Mutations in a nanobody designed against the heme-degrading monooxygenase HmoA

The surface that this nanobody covers on HmoA, a heme-degrading monooxygenase from Pseudomonadota, consists of a helical stretch, an adjoining loop and neighboring strands. The helical part presents acidic and aromatic side chains, along with glycines that leave the backbone accessible, while the strands contribute hydrophobic and small polar side chains. All structures and binding outcomes described here are computational estimates, and none has been measured.

Target sequence: MIGEVVVIGDLKLRDGVQAEEYDRLGERMYGIVSGLPGFLSLKSFKADDGEELTVFRFASEEALEAWRTHPEHVETMKRGHAEFYSSGFLQICKVIREVGPFKHA

Starting nanobody sequence: QLQLQESGPGLVKPSETLSLTCTVSGGSVTELYKLYGWIRQPPGKGLEWIGHINYALRAFYNPSLENRVTISVDTSKNQFSLKLSSVTAADTAVYYCARIRYSFYSGREVGVRGQGTLVTVSS

In silico complex, binder last:
């Protein structure tokens, strides 16, 4: 919808990161974000060449701000930069135009 | 330790509503930041996620089923339930209740689950 915020990201792990601990934190983060007002969806995609992207959708900038400033998320991202991530990006986008959704009988 | 057990009828007539209940022991359906939900496996096919419900009682459903599915929680009995309306033979499957693990990295994964219950849609 127009006014929705889309976050597109890829955060790459350092060599030797314990997958179990990283996934446990990811599970907790999803539990938190999916309970926040204005969270719409999260989906991850893997391309044929191995590139992975995660896409969050929020109803508004205010909804995204509630997630961005959540104390546990802030602390987990600090830990992520210090311990887990070697590189990556986040792009924060607004939906300025939408065509669809289409549904044909 | 966390255990999940499905209960409900194993035979449902076409056009009627499939209704299942999951009883949770060794954990709580209202545990903060945890997800409980339903998956199914039709004969000869892979697992299909039906939906899940979170600590804030917000439900998320497979888009292919969302018009027919409701997941609800009974906190006093530590149970959550599935209702799937207007069933057809295509809804015949083994149904599992489960802790749903959703991770930023791994996506949706099934954690602890019940034994499963076969539900046959037949006249």
């Amino acid at each position: 919808m127009i006014g929705e915020v889309v976050v597109i990201g890829d955060l790459k792990l350092r060599d030797g990161v314990q997958a179990e601990e990283y996934d446990r934190l990811g599970e907790r983060m999803y539990g938190i974000v999916s309970g926040l007002p204005g969270f719409l969806s999260l989906k991850s995609f893997k391309a044929d060449d191995g590139e992975e992207l995660t896409v969050f959708r929020f109803a508004s900038e205010e909804a995204l701000e509630a997630w961005r400033t959540h104390p546990e998320h802030v602390e987990t991202m600090k830990r992520g930069h210090a311990e887990f991530y070697s590189s990556g990006f986040l792009q924060i986008c607004k939906v300025i135009r939408e065509v669809g959704p289409f549904k044909h009988a | 330790q966390l255990q999940l057990q499905e209960s409900g009828p194993g035979l449902v007539k076409p056009s009627e509503t499939l209704s299942l209940t999951c009883t949770v022991s060794g954990g709580s359906v209202t545990e903060l930041y945890k997800l409980y939900g339903w998956i199914r496996q039709p004969p000869g096919k892979g697992l299909e996620w039906i939906g899940h419900i979170n600590y804030a009682l917000r439900a998320f459903y497979n888009p292919s089923l969302e018009n027919r599915v409701t997941i609800s929680v009974d906190t006093s009995k530590n149970q959550f339930s599935l209702k799937l309306s207007s069933v057809t033979a295509a809804d015949t499957a083994v149904y599992y209740c489960a802790r749903i693990r959703y991770s930023f990295y791994s996506g949706r994964e099934v954690g602890v689950r019940g034994q499963g219950t076969l539900v046959t849609v037949s006249s």

Numbering is sequential along each chain and follows no antibody scheme. In the starting model, the binder's first binding loop, CDR1, lies against the target's helical stretch around Tyr30 and Gly31. CDR2 meets target Ser34, Gly35 and Phe39, and CDR3 spans from the acidic target residues Asp23 and Glu27 to the strands. Every mutation is in the binder, and each mutant is built from and compared with the best design so far, called the reference.

What does Ser106Lys do in CDR3? It is predicted to destabilize the complex. The serine hydrogen-bonds to target Asp23, and although lysine could in principle pair with that acid, the mutant cannot be placed reliably on the target. A complementary charge alone appears to be insufficient here.

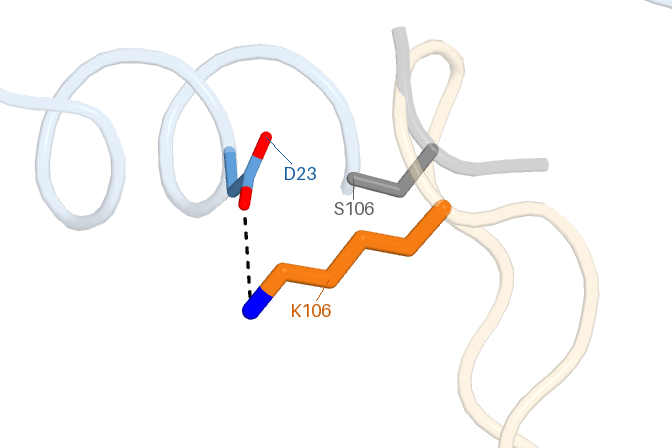
Ser106Lys beside target Asp23, with the old side chain in gray, the new one in orange and the target's residues in blue. The close-ups each come from a single predicted structure, whose polar contacts are dashed; a bond that most other predictions lack is treated as absent in the text.

How does His52Arg + Phe104Arg fare? This mutant comes out behind in the prediction, with no dependable bound structure. In the reference, His52 of CDR2 only grazes target Tyr30, whereas Phe104 of CDR3 nestles among target Met29, Tyr30, Val33, Leu42, Phe56 and Trp67. A charge in that hydrophobic patch is a likely cost, though the two mutations are not separated.

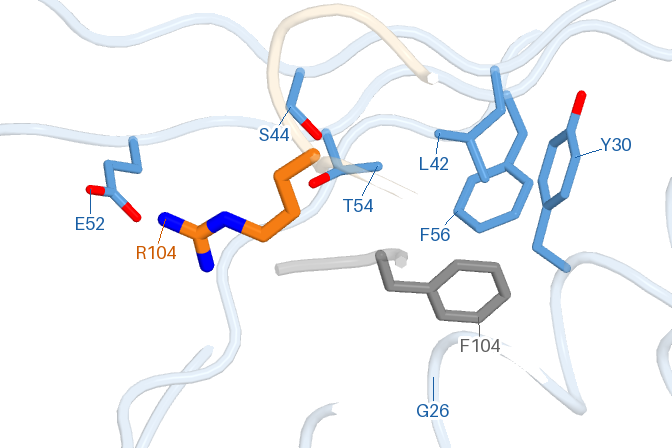
Phe104Arg, laid onto the reference pose, among target residues including Tyr30, Leu42 and Phe56.

What follows from Asn54Gly in CDR2? The prediction puts it behind the reference and leaves its placement uncertain. The asparagine hydrogen-bonds to the backbone of target Ser34. Glycine has no side chain to make that bond and may also loosen the loop.

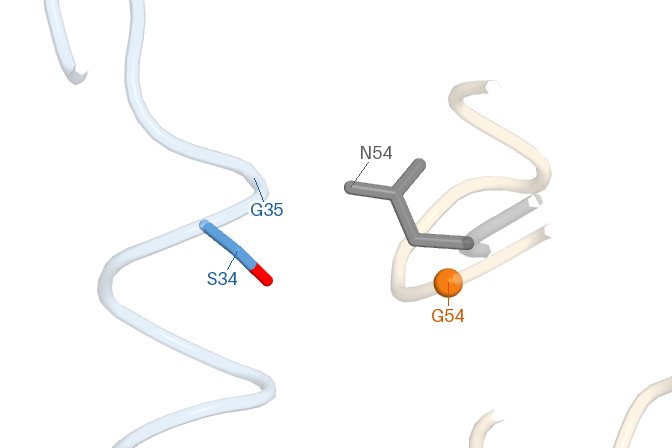
Asn54Gly beside target Ser34 and Gly35.

How does Phe60Tyr, also in CDR2, compare? It is predicted to destabilize the complex. The phenylalanine rests against target Ser34 and Phe39, and no clear binding arrangement emerges with tyrosine. The added hydroxyl may lack room or a hydrogen-bonding partner.

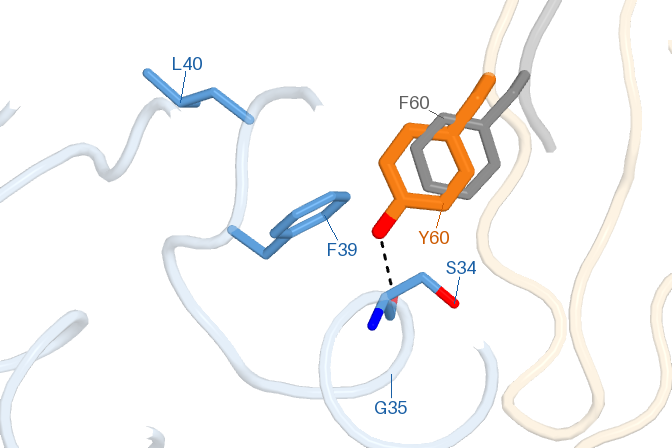
Phe60Tyr with target Ser34, Gly35, Phe39 and Leu40.

What happens with Tyr33Ala + Tyr55Arg + Ser103Met, one mutation in each CDR? The combination comes out behind in the prediction, and its contacts cannot be assigned. In the reference, binder Tyr33 covers target Arg28, Gly31 and Ile32, binder Tyr55 lies over target Gly35, and binder Ser103 hydrogen-bonds to target Asp23 beside Gly26. Flat rings suit the open surface over helix glycines, and serine suits a tight polar spot, so any of these mutations could be responsible.

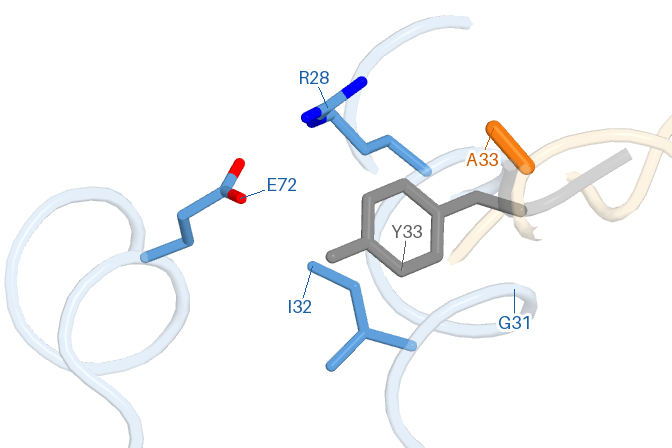
Tyr33Ala, laid onto the reference pose, with target Arg28, Gly31, Ile32 and Glu72.

What about Tyr55Phe on its own? This too is predicted to destabilize the complex, and the model settles on no reliable position for the binder. Phenylalanine keeps the ring that lies over target Gly35, which suggests that the hydroxyl matters, but the contacts do not show why.

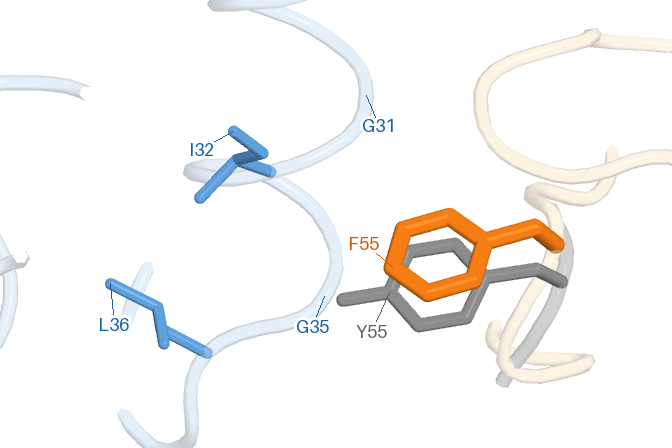
Tyr55Phe with target Gly31, Ile32, Gly35 and Leu36.

Where does Tyr33Arg + Leu35Pro in CDR1 stand? It falls behind in the prediction, without a well-defined complex. The mutant gives up both the ring over target Gly31 and the leucine against target Tyr30. Proline may also distort the binder's backbone, but these possible costs cannot be told apart.

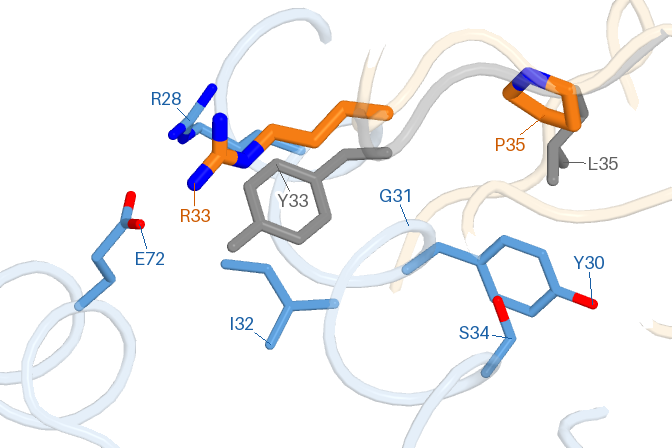
Tyr33Arg + Leu35Pro, laid onto the reference pose, near target Arg28, Tyr30, Gly31 and Ile32.

What is the effect of Arg108Phe in CDR3? It is predicted to stabilize the complex and becomes the reference. The arginine has no consistent partner, whereas phenylalanine meets target Tyr30, plausibly because one aromatic ring fits well against another. Binder His52 also gains a hydrogen bond to that tyrosine, and binder Phe104 exchanges target Met29, Tyr30 and Val33 for Tyr22 and Gly26.

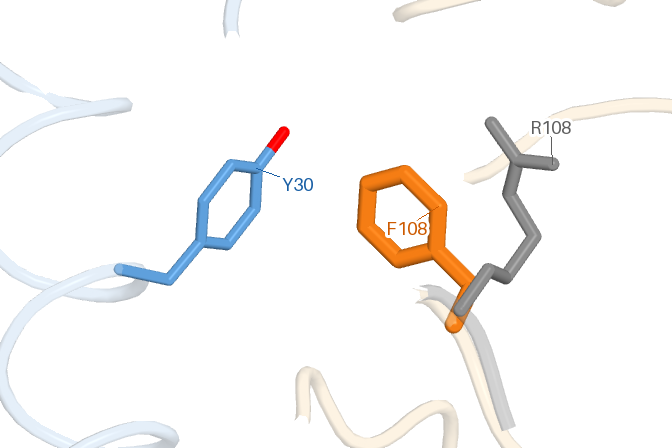
Arg108Phe beside target Tyr30.

How does Arg58His in CDR2 compare with this reference? The two are about level in the prediction, so arginine stays. Arginine hydrogen-bonds to the backbone of target loop residues Leu36 and Phe39, while histidine reaches the backbone of target Ser34. One way of engaging the backbone seems able to replace the other.

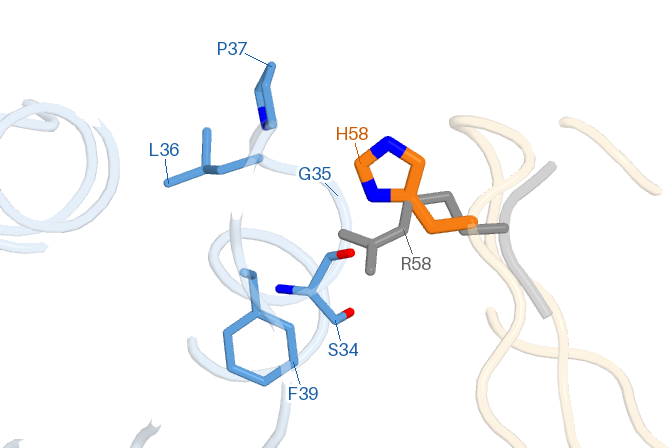
Arg58His with target Ser34, Gly35, Leu36, Pro37 and Phe39.

What does Ile100Val + Arg101Ile do in CDR3? Predicted stability is essentially unchanged, and the pair is not kept. Position 100 has no lasting target contact with either side chain, and isoleucine at 101 leans on target Glu27 as arginine does. Elsewhere, binder Lys34 gains a salt bridge to that glutamate, perhaps offsetting the removed charge, and binder Tyr102 and Phe104 pick up target Gly26 and Leu25, respectively.

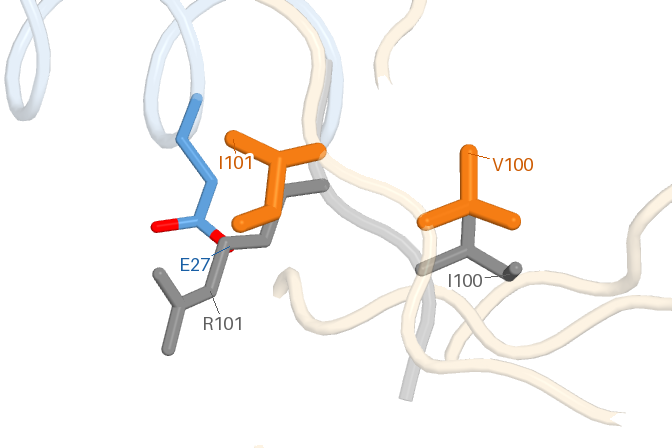
Ile100Val + Arg101Ile near target Glu27.

What comes of Phe108Gly? It is predicted to destabilize the complex greatly, and no trustworthy bound arrangement remains. Glycine removes the ring that meets target Tyr30, supporting the value of that contact. Extra flexibility in CDR3 may add to the penalty.

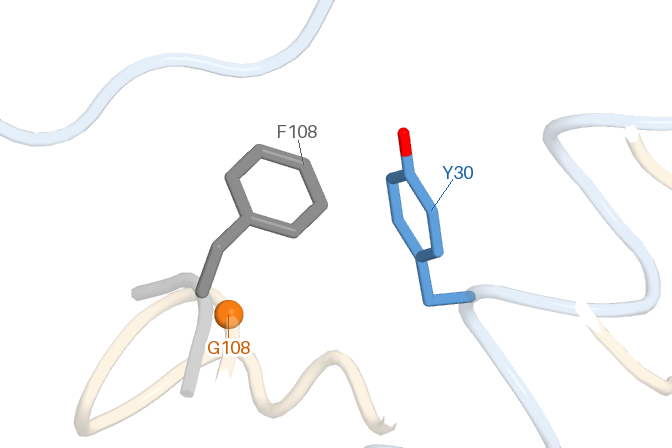
Phe108Gly beside target Tyr30.

How does Ala56Val + Tyr102Phe + Ser106Arg fare? It comes out ahead in the prediction, and all three mutations are carried forward. Position 56 in CDR2 still only brushes target Gly35, and the ring at 102 in CDR3 still contacts target Tyr30 and Leu42. Binder Ser106 has no steady partner in the outgoing reference, but arginine forms a salt bridge with target Asp23. Binder Phe104 regains target Met29 and adds a backbone hydrogen bond to target Ser44, while binder Tyr105 loses target Ala19 and Asp23. The salt bridge is an attractive explanation, but it is not isolated, and the earlier lysine result suggests that side-chain shape or the surrounding sequence also matters.

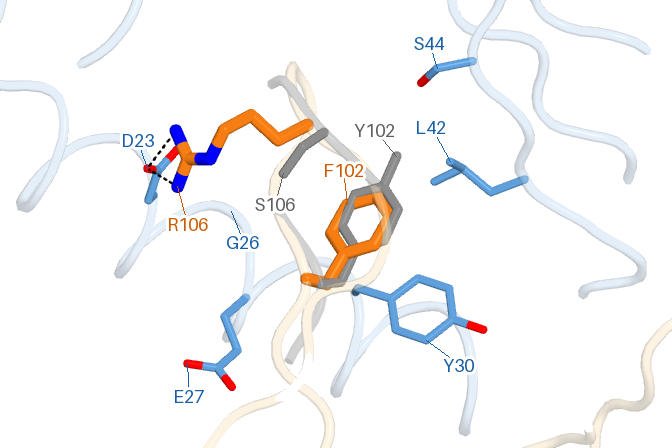
Tyr102Phe + Ser106Arg with target residues including Asp23, Tyr30 and Leu42.

What does His52Trp do in CDR2? Tryptophan is predicted to stabilize the complex and enters the reference. Like histidine, it has a ring nitrogen and hydrogen-bonds to target Tyr30. Binder Val56 now settles against target Gly35, and target Glu27 gains a salt bridge from binder Arg101 and a backbone hydrogen bond from binder Phe102, although binder Phe104 loses target Met29. The benefit may therefore come from adjustments across the interface.

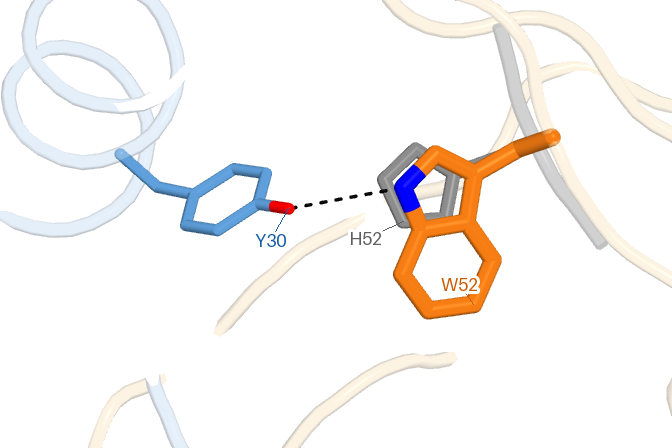
His52Trp beside target Tyr30.

Where does Val110Ala in CDR3 stand? The prediction places it ahead, so it is kept. Neither side chain makes a persistent contact with the target, and the contacts leave this result unexplained.

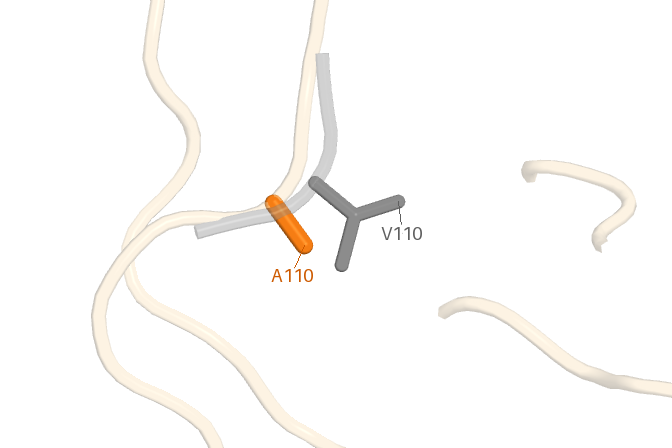
Val110Ala, with no target residue close enough to be drawn.

What happens with Trp52Phe + Arg101Asn + Phe102Gln? This mutant comes out far behind in the prediction. Phenylalanine at 52 contacts target Tyr30, which tryptophan only skims in the current reference. Asparagine at 101 stays against target Glu27 but cannot form the salt bridge, and glutamine at 102 keeps target Tyr30 while losing Gly26, Glu27 and Leu42. Binder Ser103 loses its bond to target Asp23, binder Phe108 leaves target Tyr30, and binder Phe104 changes partners. CDR3 seems to sit differently, with no single mutation shown to be the cause.

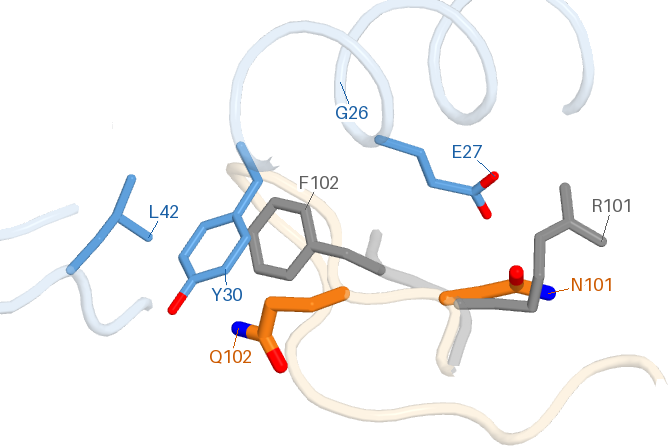
Arg101Asn + Phe102Gln with target Gly26, Glu27, Tyr30 and Leu42.

How does Asn54Tyr + Val56Tyr + Arg106Tyr compare? It trails the reference by a wide margin in the prediction, and its position on the target is unresolved. The tyrosines replace an asparagine bonded to the backbone of target Ser34, a valine against target Gly35 and an arginine paired with target Asp23. Two large rings may crowd CDR2 where it approaches the helix, and the third cannot form a salt bridge, but the share of each is unknown.

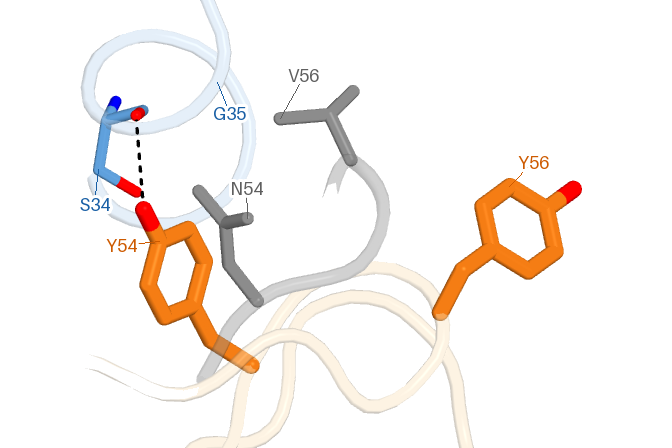
Asn54Tyr + Val56Tyr beside target Ser34 and Gly35.

What about Phe102Thr alone? It is predicted to destabilize the complex severely. Phenylalanine spans target Gly26, Glu27, Tyr30 and Leu42, whereas threonine reaches only the tyrosine. Binder Ser103 again loses its bond to target Asp23, and binder Phe104 shifts from target Tyr22 and Gly26 toward Met29. Since tyrosine also reaches target Leu42 and glutamine does not, position 102 appears to need an aromatic ring to bridge helix and strand.

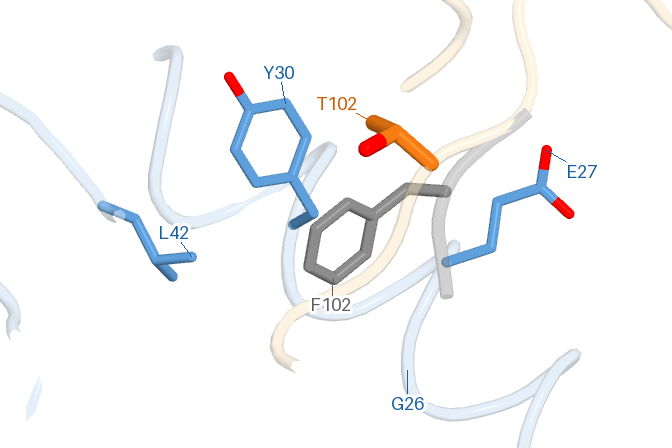
Phe102Thr with target Gly26, Glu27, Tyr30 and Leu42.

What follows from Trp52His + Tyr105Leu? The pair is predicted to stabilize the complex and becomes the reference. Binder Tyr105 only grazes target Glu52, whereas leucine fits against target Leu13 and Tyr22, a largely hydrophobic surface suited to its side chain. The restored histidine both hydrogen-bonds to and rests against target Tyr30, which tryptophan merely skims, and binder Phe104 gains target Phe56. Because tryptophan came out ahead of histidine earlier, leucine is a plausible source of the gain, but it is not tested alone.

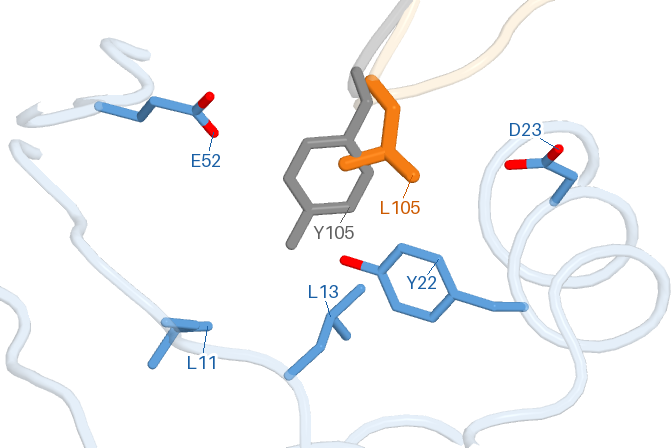
Tyr105Leu with target Leu11, Leu13, Tyr22, Asp23 and Glu52.

What is the effect of Leu35Ile in CDR1? It comes out behind in the prediction, so leucine stays. Both side chains contact target Tyr30, and binder Phe104 picks up target Met29, so no lost contact accounts for the result. Isoleucine branches closer to the backbone and may fit this position less well.

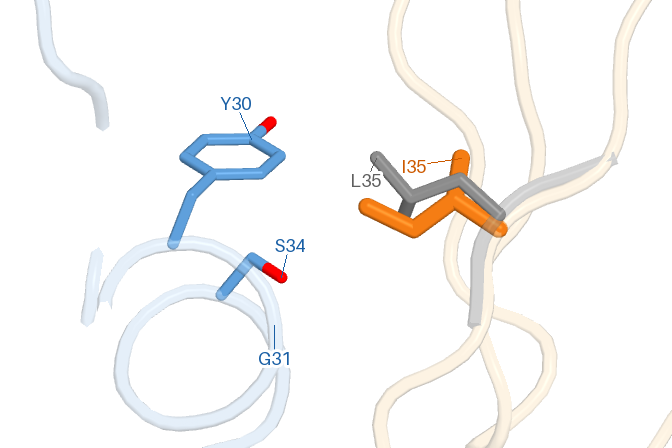
Leu35Ile with target Tyr30, Gly31 and Ser34.

The best design overall differs from the start by Ala56Val + Tyr102Phe + Tyr105Leu + Ser106Arg + Arg108Phe + Val110Ala, with position 52 back at histidine. It comes out far ahead of the starting nanobody in the prediction, and its interface is modelled with confidence.

Final nanobody sequence: QLQLQESGPGLVKPSETLSLTCTVSGGSVTELYKLYGWIRQPPGKGLEWIGHINYVLRAFYNPSLENRVTISVDTSKNQFSLKLSSVTAADTAVYYCARIRFSFLRGFEAGVRGQGTLVTVSS

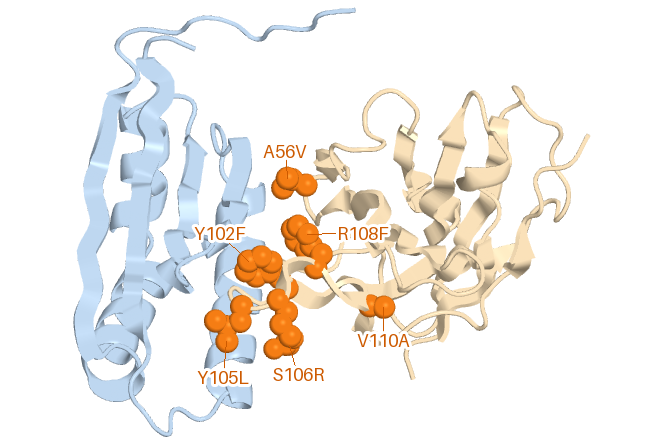
The whole final complex, with the target in pale blue, the binder in pale orange and the side chains that differ from the start as orange spheres.

Against this target, the predictions favor a binder that surrounds target Tyr30, using leucine at 35, a hydrogen-bonding ring at 52 and aromatic rings at 102 and 108. Toward the strands they favor hydrophobic side chains, with binder Phe104 against target Leu42 and Phe56, and binder Leu105 against target Leu13 and Tyr22. Target Asp23 is met by binder Ser103 and Arg106, and target Glu27 by binder Arg101, whose charge appears replaceable in at least one setting. Along the rest of the helix and the loop, the favored arrangement has binder Tyr33 and Tyr55 over target Gly31 and Gly35, a compact residue at 56, phenylalanine at 60, and side chains at 54 and 58 that hydrogen-bond to the target's backbone.

The predictions argue against glycine at binder positions 54 and 108 and against small or polar substitutes for the ring at 102. Less directly, since these changes came in combinations, they also disfavor a charge at 104, loss of the ring at 33 and bulky rings at 54 and 56. Even close substitutions call for care, as Leu35Ile, Tyr55Phe and Phe60Tyr are each predicted to destabilize the complex.